A tryptophan in a loop of the target, a DUF2294 domain-containing protein, lay at the heart of the site modelled with an antibody Fv. All structures and binding effects described here were computed, and none was measured in a laboratory.

Target: MDIIENQTETKKLLAHLYNDISIDLFGGGTTLLKVSFLESESLITMQARHKKAPRSNALEEAAPELKQQVDFRLSQLYKQRMKQRLEEDFHWEIESLFRDYDGPTQTAFTNIKLR

Starting Fv: VH: EVQLVESGGGLVQPGGSLRLSCAASGFTIRTSIMNWVRQAPGKGLEWVGEILRLLGELTTHYAESVKGRFTISRDDSKNSLYLQMNSLKTEDTAVYYCARIRKRLFGFPSHRNEDDPWGQGTTVTVSS VL: DIVMTQTPLSLSVTPGQPASISCKSSQSLVDSDGYNQLNWVLQKPGQSPQRLIYEASNRASGVPDRFSGSGSGTDFTLKISRVEAEDVGVYYCMQDYDLITFGQGTKLEIK

The predicted pose of the binder on its target:
Amino acid sequence: MDIIENQTETKKLLAHLYNDISIDLFGGGTTLLKVSFLESESLITMQARHKKAPRSNALEEAAPELKQQVDFRLSQLYKQRMKQRLEEDFHWEIESLFRDYDGPTQTAFTNIKLR
Amino acid sequence: EVQLVESGGGLVQPGGSLRLSCAASGFTIRTSIMNWVRQAPGKGLEWVGEILRLLGELTTHYAESVKGRFTISRDDSKNSLYLQMNSLKTEDTAVYYCARIRKRLFGFPSHRNEDDPWGQGTTVTVSS
Amino acid sequence: DIVMTQTPLSLSVTPGQPASISCKSSQSLVDSDGYNQLNWVLQKPGQSPQRLIYEASNRASGVPDRFSGSGSGTDFTLKISRVEAEDVGVYYCMQDYDLITFGQGTKLEIK
Repeated sequence: MDIIENQTETKKLLAHLYNDISIDLFGGGTTLLKVSFLESESLITMQARHKKAPRSNALEEAAPELKQQVDFRLSQLYKQRMKQRLEEDFHWEIESLFRDYDGPTQTAFTNIKLR
Repeated sequence: EVQLVESGGGLVQPGGSLRLSCAASGFTIRTSIMNWVRQAPGKGLEWVGEILRLLGELTTHYAESVKGRFTISRDDSKNSLYLQMNSLKTEDTAVYYCARIRKRLFGFPSHRNEDDPWGQGTTVTVSS
Repeated sequence: DIVMTQTPLSLSVTPGQPASISCKSSQSLVDSDGYNQLNWVLQKPGQSPQRLIYEASNRASGVPDRFSGSGSGTDFTLKISRVEAEDVGVYYCMQDYDLITFGQGTKLEIK
């Protein structure tokens, strides 16, 4: 019975999952740069590059406070969908999930603490 | 509090059928691998089968001794696990436990600082 | 199916003395990431089974450090450094490499 993926194959599955959610929520694909399993810390980290969309720049100029609210809500939706998929499809027990995006480097980090 | 409670055991004749239930509380079976394990009188533990979601599909696996006769199912809305036992034999006489048995999945251990929950068991007796 | 063989099947131990239980599998339990998919489970009288050791050598939460597991591949050992009255019960090795199978069990009793 070889239906349980090893870490190498699991990183590939996580990259596909990340991209699917990113396209759905942010309107564009992403370059997943690295997935790391820090098993002694019960921690999984994902680093990705997200280019800014042209409409995001326009909203930033016209209504920066509204843009901040939209970014916050999308981040919450991202975390909810990622957590649900990880629990249902990977059977992982998630303690917490954190995500942040650094605009100047166009880089997002997603940190998943397992129970 | 995490709890599993089995029910539905009883006395049945060979060739008969019986349906066991397992009610879970304190965790969701939808995101879990659930198992049935049995213990015949005076004997050791024997795994019966499992049910899990795998790659988007609900999947079951069975011990060879029960394959074709037993069916595991679950109802996520009731947070409940079931074992349908058909064509029962005297060697199926046992205490039946439901359990969430954690194991390494997708390259990462699913263990925690918590016990694997098992129910108290329900007794099935198959005799003429 | 993977066959799990335990020895001895019965142990009678004086309190405070060590105990050792062997488990052998019919095939290697090492997965592609190098982890041994072997567990030790205790069923105390009148209780449901509880996991003591996972991945051959890691103690489960709340398990006293007098319990230790060792071994790799096909040969595994559970040791109790100083047996206490509360350790009475039946000990099983359990593989979860390919589905699940249990050893026959080792009944531990106090002399």

Numbering is sequential along each chain. Antibody residues are marked heavy or light, and all others belong to the target.

At the start, heavy Phe106 and Phe108 in CDR-H3 rested against that tryptophan, Trp92, while heavy Leu105 made a backbone hydrogen bond to it. Around this core, heavy-chain arginines paired with Glu39, Glu88 and Glu93. Each trial was built on and compared with the best design so far, the baseline.

## Trial 1

Swapped into the baseline, heavy Phe108→Ile and light Asp31→Asn left predicted binding about the same. The smaller heavy Ile108 kept Trp92 and Leu114 but lost Phe37, Glu39, Ser42 and Ile44, suggesting that the ring's wider reach was dispensable. Light Asn31 in CDR-L1 only grazed Glu5. Neither substitution was adopted.

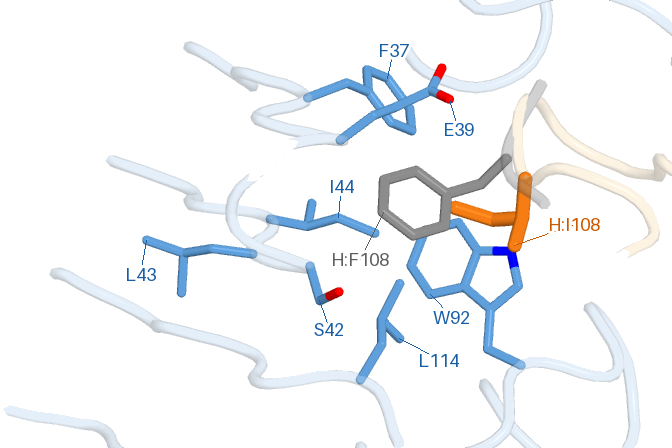
Heavy Phe108→Ile (old side chain gray, new orange) is shown with target Phe37, Ile44, Trp92 and Leu114 (blue). The close-ups each come from a single predicted structure, whose polar contacts are dashed; the text follows the consensus of the predictions, so the two can differ.

## Trial 2

Heavy Leu52→Ile, Phe108→Ile and Glu114→Gly were computed to be favorable, and entered the baseline. Heavy Ile52 in CDR-H2 still lay against His91, heavy Ile108 met only the nonpolar Phe37, Ile44, Trp92 and Leu114, and heavy position 114 had no lasting contact either way. Removing a negative charge may have suited this acidic site, but the contacts showed no clear cause.

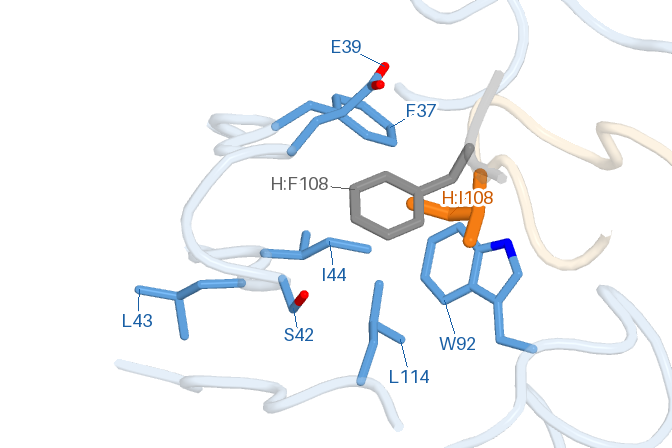
Heavy Phe108→Ile is shown beside target Phe37, Ile44, Trp92 and Leu114.

## Trial 3

In the predictions, heavy Arg102→Tyr with light Ser32→Arg and Tyr97→Asp appeared to compromise binding severely. The variant could not be placed reliably. The original residues had supplied a salt bridge to Glu93, a hydrogen bond to Asn6 and packing against Met1, respectively, and any of these might have mattered.

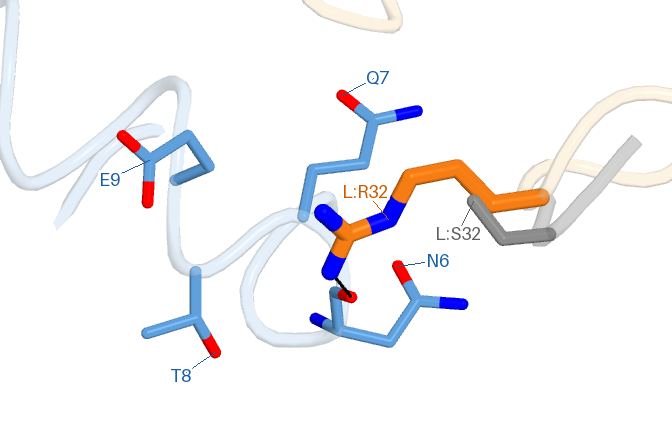
Light Ser32→Arg is shown with target Asn6, Gln7, Thr8 and Glu9.

## Trial 4

Following heavy Ile108→Val and light Asp98→Pro, predicted affinity increased, and both were carried forward. Valine gave up Phe37 and Ile44 but held Trp92 and Leu114. In CDR-L3, proline lost the aspartate's faint contact with Met1. With no contacts gained, a stiffer loop or less negative charge was only a possible explanation.

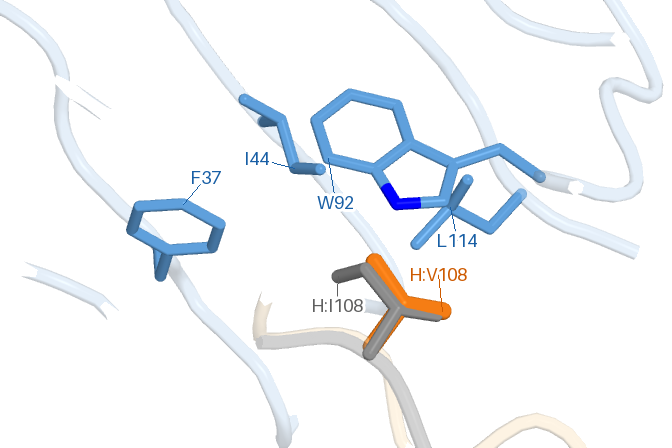
Heavy Ile108→Val is drawn with target Phe37, Ile44, Trp92 and Leu114.

## Trial 5

The modelled affinity conferred by heavy Arg53→Pro, Arg100→His and Leu105→Val trailed the baseline's by far, and no dependable structure emerged. Heavy Arg53 and Leu105 had made backbone hydrogen bonds to His91 and Trp92, and heavy Arg100 had paired with Glu93. All three substitutions probably disturbed the hold on this one loop.

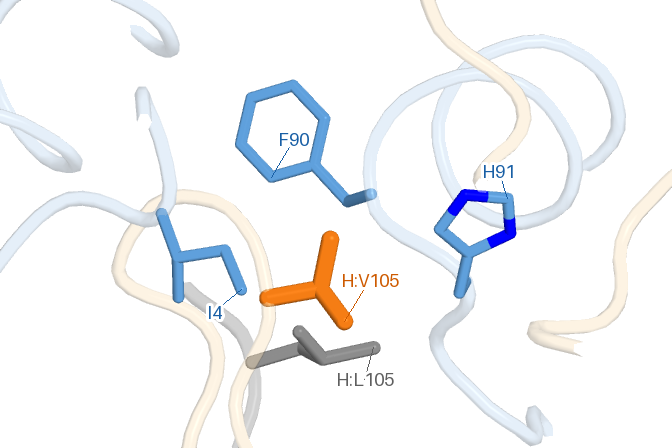
Heavy Leu105→Val is laid onto the earlier pose beside target Ile4, Phe90 and His91.

## Trial 6

Carrying heavy Gly56→Tyr and Lys103→Leu with light Ser32→Leu, the computed complex appeared far less stable than the baseline, and its geometry was uncertain. Heavy Gly56 had merely brushed Asp89, and heavy Lys103 had no regular partner. Leucine could not reproduce light Ser32's hydrogen bond to Asn6, which may have contributed.

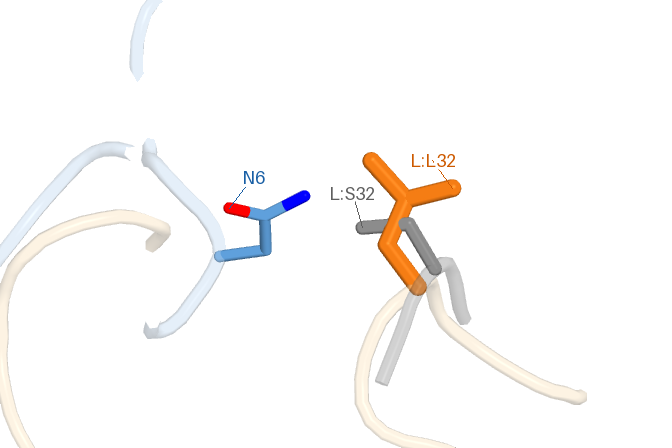
Light Ser32→Leu is overlaid on the earlier pose near target Asn6.

## Trial 7

Introduced into the baseline, heavy Leu105→Tyr and light Pro98→Gln greatly impaired predicted binding. The tyrosine leaned on Ile3, without leucine's packing on His91 or backbone bond to Trp92, while light Gln98 scarcely reached Asp2. Heavy Phe106 also stopped packing against Trp92, and heavy Arg102 lost its Glu93 salt bridge, suggesting that the larger ring displaced CDR-H3.

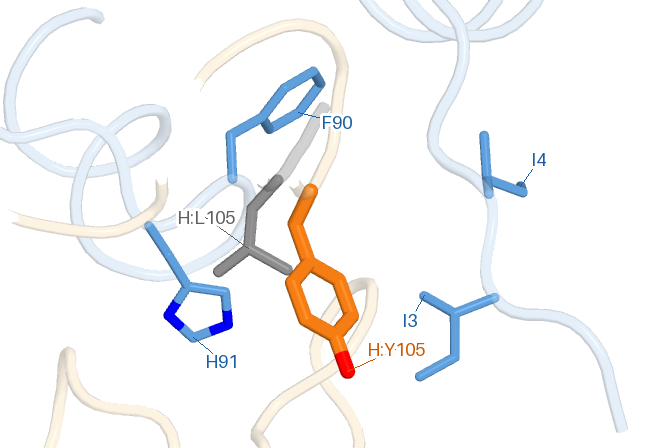
Heavy Leu105→Tyr is shown with target Ile3, Ile4, Phe90 and His91.

## Trial 8

Heavy Arg30→Ile and Phe106→Ser were predicted to be strongly unfavorable, and gave no trustworthy binding mode. The CDR-H1 arginine had paired with Glu88, and the phenylalanine had nestled among Glu5, Thr10, Leu13, Phe90 and Trp92. A small, polar serine presumably left that largely nonpolar pocket unfilled, although the lost charge could also have counted.

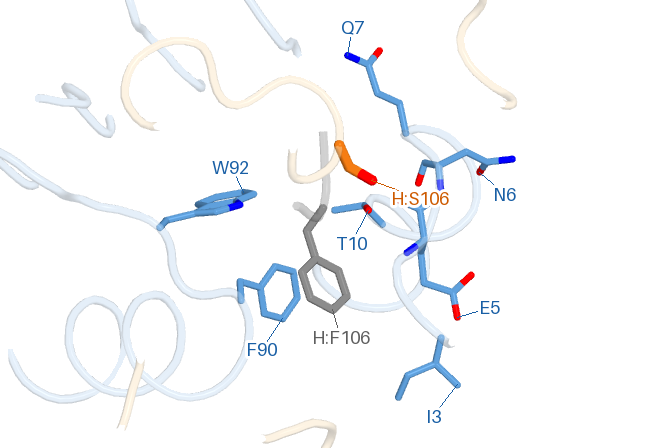
Heavy Phe106→Ser is laid onto the earlier pose among target Glu5, Thr10, Phe90 and Trp92.

## Trial 9

As modelled, heavy Leu55→Phe and Arg104→Leu with light Asp33→Arg appeared to weaken binding sharply. Heavy Phe55 spread across Met1, Leu13, Asp89 and Phe90, where leucine had only skimmed Asp89. Heavy Leu104 traded the Glu39 salt bridge for packing against Glu5. Light Arg33 took over Glu39 but abandoned Asn6 and Gln7. The new contacts apparently did not repay those lost.

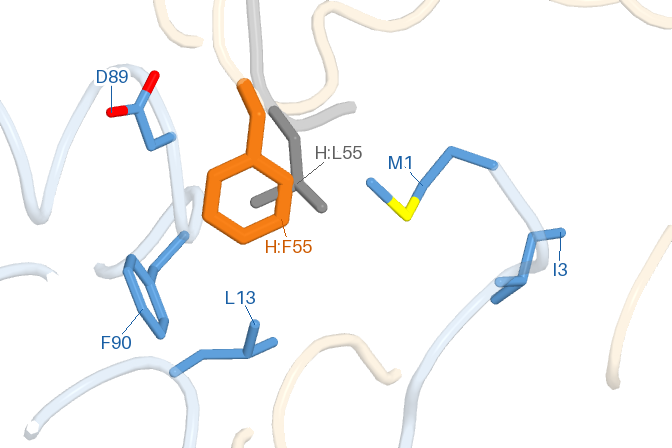
Heavy Leu55→Phe is drawn with target Met1, Leu13, Asp89 and Phe90.

## Trial 10

After heavy Leu55→Asn, Arg102→Asn and Phe106→Tyr, computed affinity decreased from the baseline. Heavy Tyr106 kept the ring's packing partners but lost the backbone bond to Trp92, and heavy position 55 stayed peripheral. Neutral heavy Asn102 left Glu93, as did heavy Arg100, so the missing salt bridges plausibly contributed.

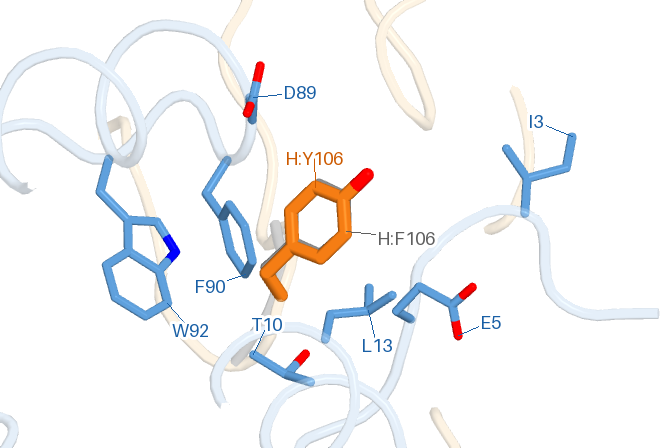
Heavy Phe106→Tyr is shown among target Glu5, Thr10, Leu13, Phe90 and Trp92.

## Trial 11

The affinity predicted for heavy Thr28→Arg and Val108→Phe with light Gln37→Leu fell short of the baseline's. Heavy Arg28 gained a salt bridge to Glu88, heavy Phe108 regained Phe37, Glu39, Ser42 and Ile44, and light Leu37 made no lasting contact. However, heavy Phe106 lost its backbone bond to Trp92, perhaps because the nearby ring shifted the loop.

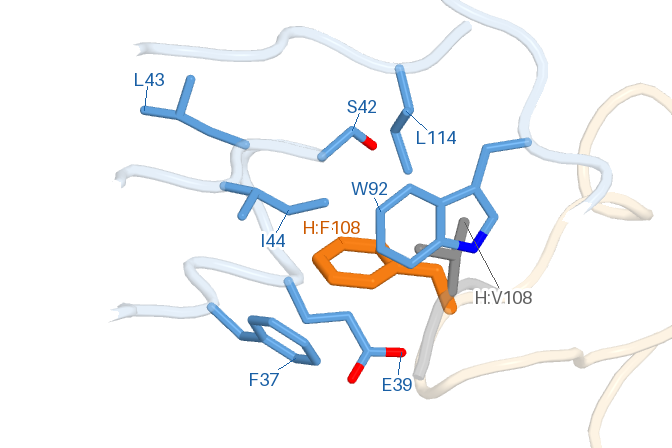
Heavy Val108→Phe is shown with target Phe37, Glu39, Ser42, Ile44 and Trp92.

## Trial 12

With heavy Ile52→Val and Leu105→Phe plus light Ser32→Val, the modelled complex appeared much less stable than the baseline and had no reliable arrangement. Both original heavy residues had pressed against His91, and light Ser32 had hydrogen-bonded to Asn6. A poorer fit around the histidine or the missing hydroxyl could have been responsible.

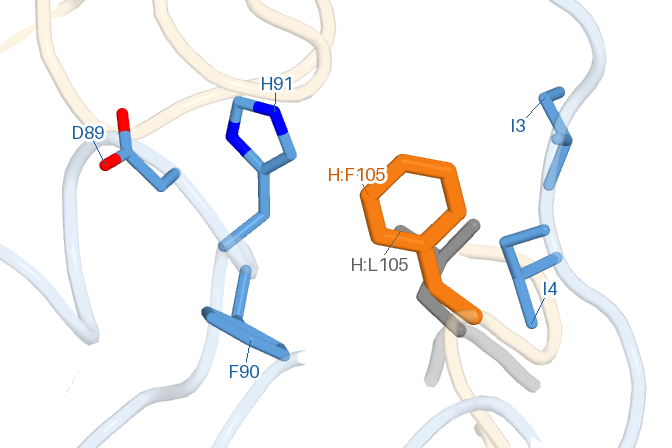
Heavy Leu105→Phe is drawn near target Ile3, Ile4, Phe90 and His91.

## Trial 13

Placed in the baseline, heavy Ile52→Leu and Val108→Phe with light Pro98→Ser severely impaired computed binding. Heavy Leu52 kept His91, light position 98 remained without a partner, and heavy Phe108 added Phe37, Glu39 and Ile44. Heavy Arg53 even gained a salt bridge to Asp89. Heavy Phe106 again lost its bond to Trp92 and heavy Pro109 left Glu39, but the contacts did not explain so large a drop.

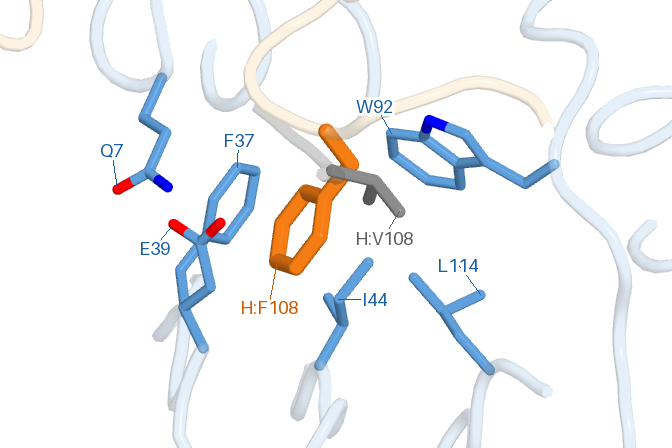
Heavy Val108→Phe is shown beside target Phe37, Glu39, Ile44, Trp92 and Leu114.

## Trial 14

Heavy Leu55→Arg, Gly107→Lys and Arg112→Asn were computed to be highly unfavorable. Heavy Arg55 paired with Glu5, while heavy Asn112 exchanged hydrogen bonds to Ser42 and the Arg115 backbone for packing against Arg115. Heavy Lys107 engaged Asn6, Gln7 and Thr10, where glycine had made only glancing contacts. Its bulk may have shifted CDR-H3, since heavy Arg100 lost Glu93 and heavy Phe106 its bond to Trp92.

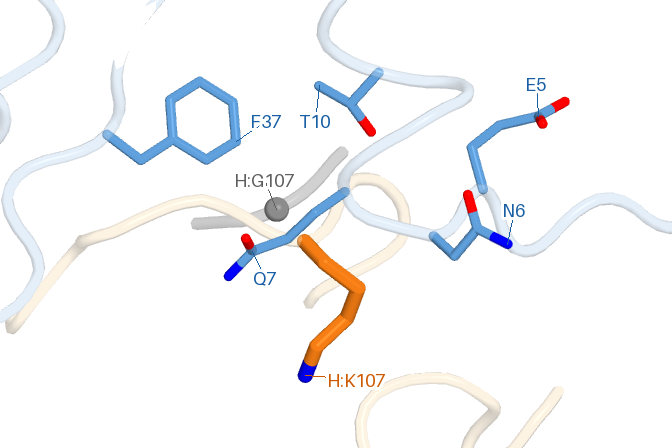
Heavy Gly107→Lys is drawn with target Glu5, Asn6, Gln7, Thr10 and Phe37.

## Trial 15

In the predictions, heavy Ile33→Tyr with light Asp31→Asn and Gln37→Leu appeared to boost binding, and all three joined the baseline. None of the replaced residues had held a steady contact. Now heavy Tyr33 lay against Ile3 and both light residues against Glu5, whose charge probably suited asparagine better than aspartate. Heavy Ile52 also reached Ile3, and heavy His61 and Phe106 hydrogen-bonded to the backbones of Met1 and Ile4, respectively.

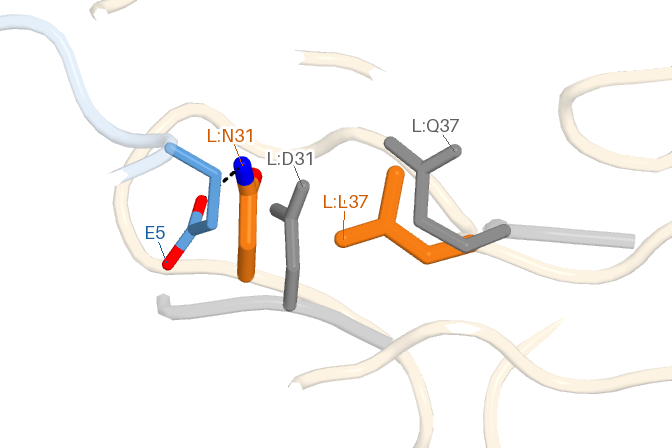
Light Asp31→Asn and Gln37→Leu are shown with target Glu5.

## Trial 16

Following heavy Arg104→His, Phe106→Gln and Gly107→Lys, expected affinity fell far below the baseline, and the Fv could not be positioned with confidence. The arginine had paired with Glu39, the phenylalanine had filled the pocket by Trp92, and the glycine had bonded backbone to backbone with Glu5. Charge, nonpolar packing and close approach were probably compromised together.

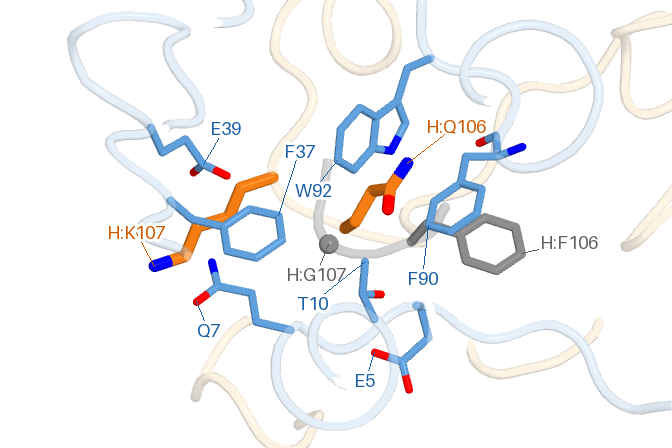
Heavy Phe106→Gln and Gly107→Lys are overlaid on the earlier pose near target Glu5, Thr10, Phe90 and Trp92.

## Trial 17

The predicted affinity conferred by heavy Arg53→Thr and Asn113→Thr lagged far behind the baseline's. Heavy Thr53 preserved the backbone bond to His91, but heavy Thr113 swapped a hydrogen bond to Glu93 for packing against Arg115, and heavy Ile52 lost Ile3. Removing a positive charge from beside an acidic surface may have added to the cost.

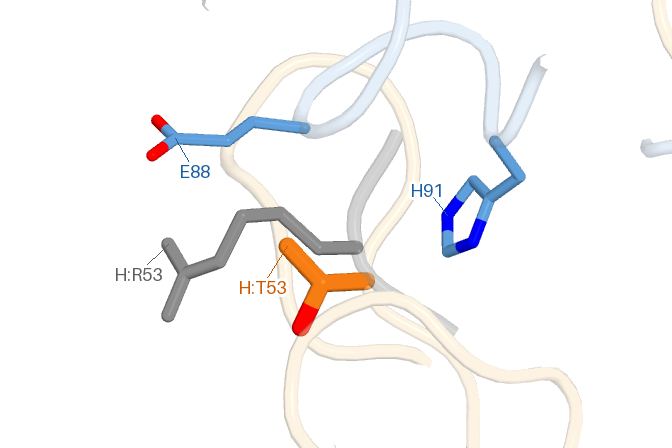
Heavy Arg53→Thr is shown with target Glu88 and His91.

## The resulting design

The best design came from trial 15 and was predicted to bind far better than the start, with moderate confidence in its modelled interface. It carried heavy Ile33→Tyr, Leu52→Ile, Phe108→Val and Glu114→Gly, and light Asp31→Asn, Gln37→Leu and Asp98→Pro.

Final Fv: VH: EVQLVESGGGLVQPGGSLRLSCAASGFTIRTSYMNWVRQAPGKGLEWVGEIIRLLGELTTHYAESVKGRFTISRDDSKNSLYLQMNSLKTEDTAVYYCARIRKRLFGVPSHRNGDDPWGQGTTVTVSS VL: DIVMTQTPLSLSVTPGQPASISCKSSQSLVNSDGYNLLNWVLQKPGQSPQRLIYEASNRASGVPDRFSGSGSGTDFTLKISRVEAEDVGVYYCMQDYPLITFGQGTKLEIK

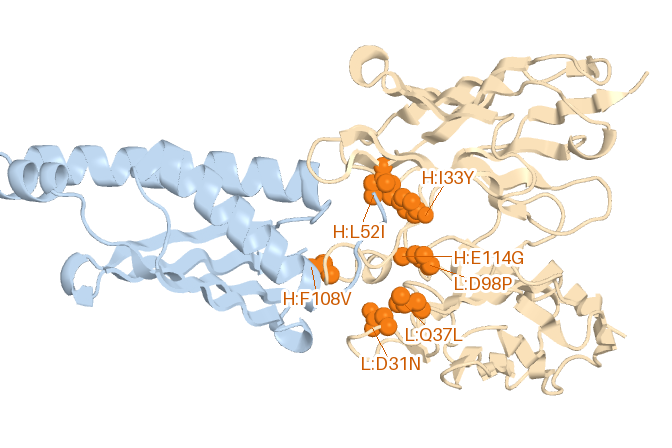
The final complex is shown with the target pale blue, the binder pale orange and side chains that differ from the start as orange spheres.

Because substitutions always came in groups, preferences at single positions remained inferences. The predictions favored a CDR-H3 fitted closely around Trp92: leucine at heavy 105 against His91, phenylalanine at heavy 106 beside Leu13 and Phe90, glycine at heavy 107, and a compact nonpolar residue such as valine at heavy 108. Around it, they favored arginines at heavy 30, 102 and 104 for Glu88, Glu93 and Glu39, with heavy Arg53 and Asn113 retained. Along the target's N-terminal stretch, they favored tyrosine at heavy 33 against Ile3, uncharged residues at light 31 and 37 against Glu5, and the small, polar light Ser32 and Asp33 near Asn6. They disfavored designs that resized heavy 105 to 107, removed the arginines, or gained side-chain contacts at the expense of the backbone hydrogen bonds to Trp92.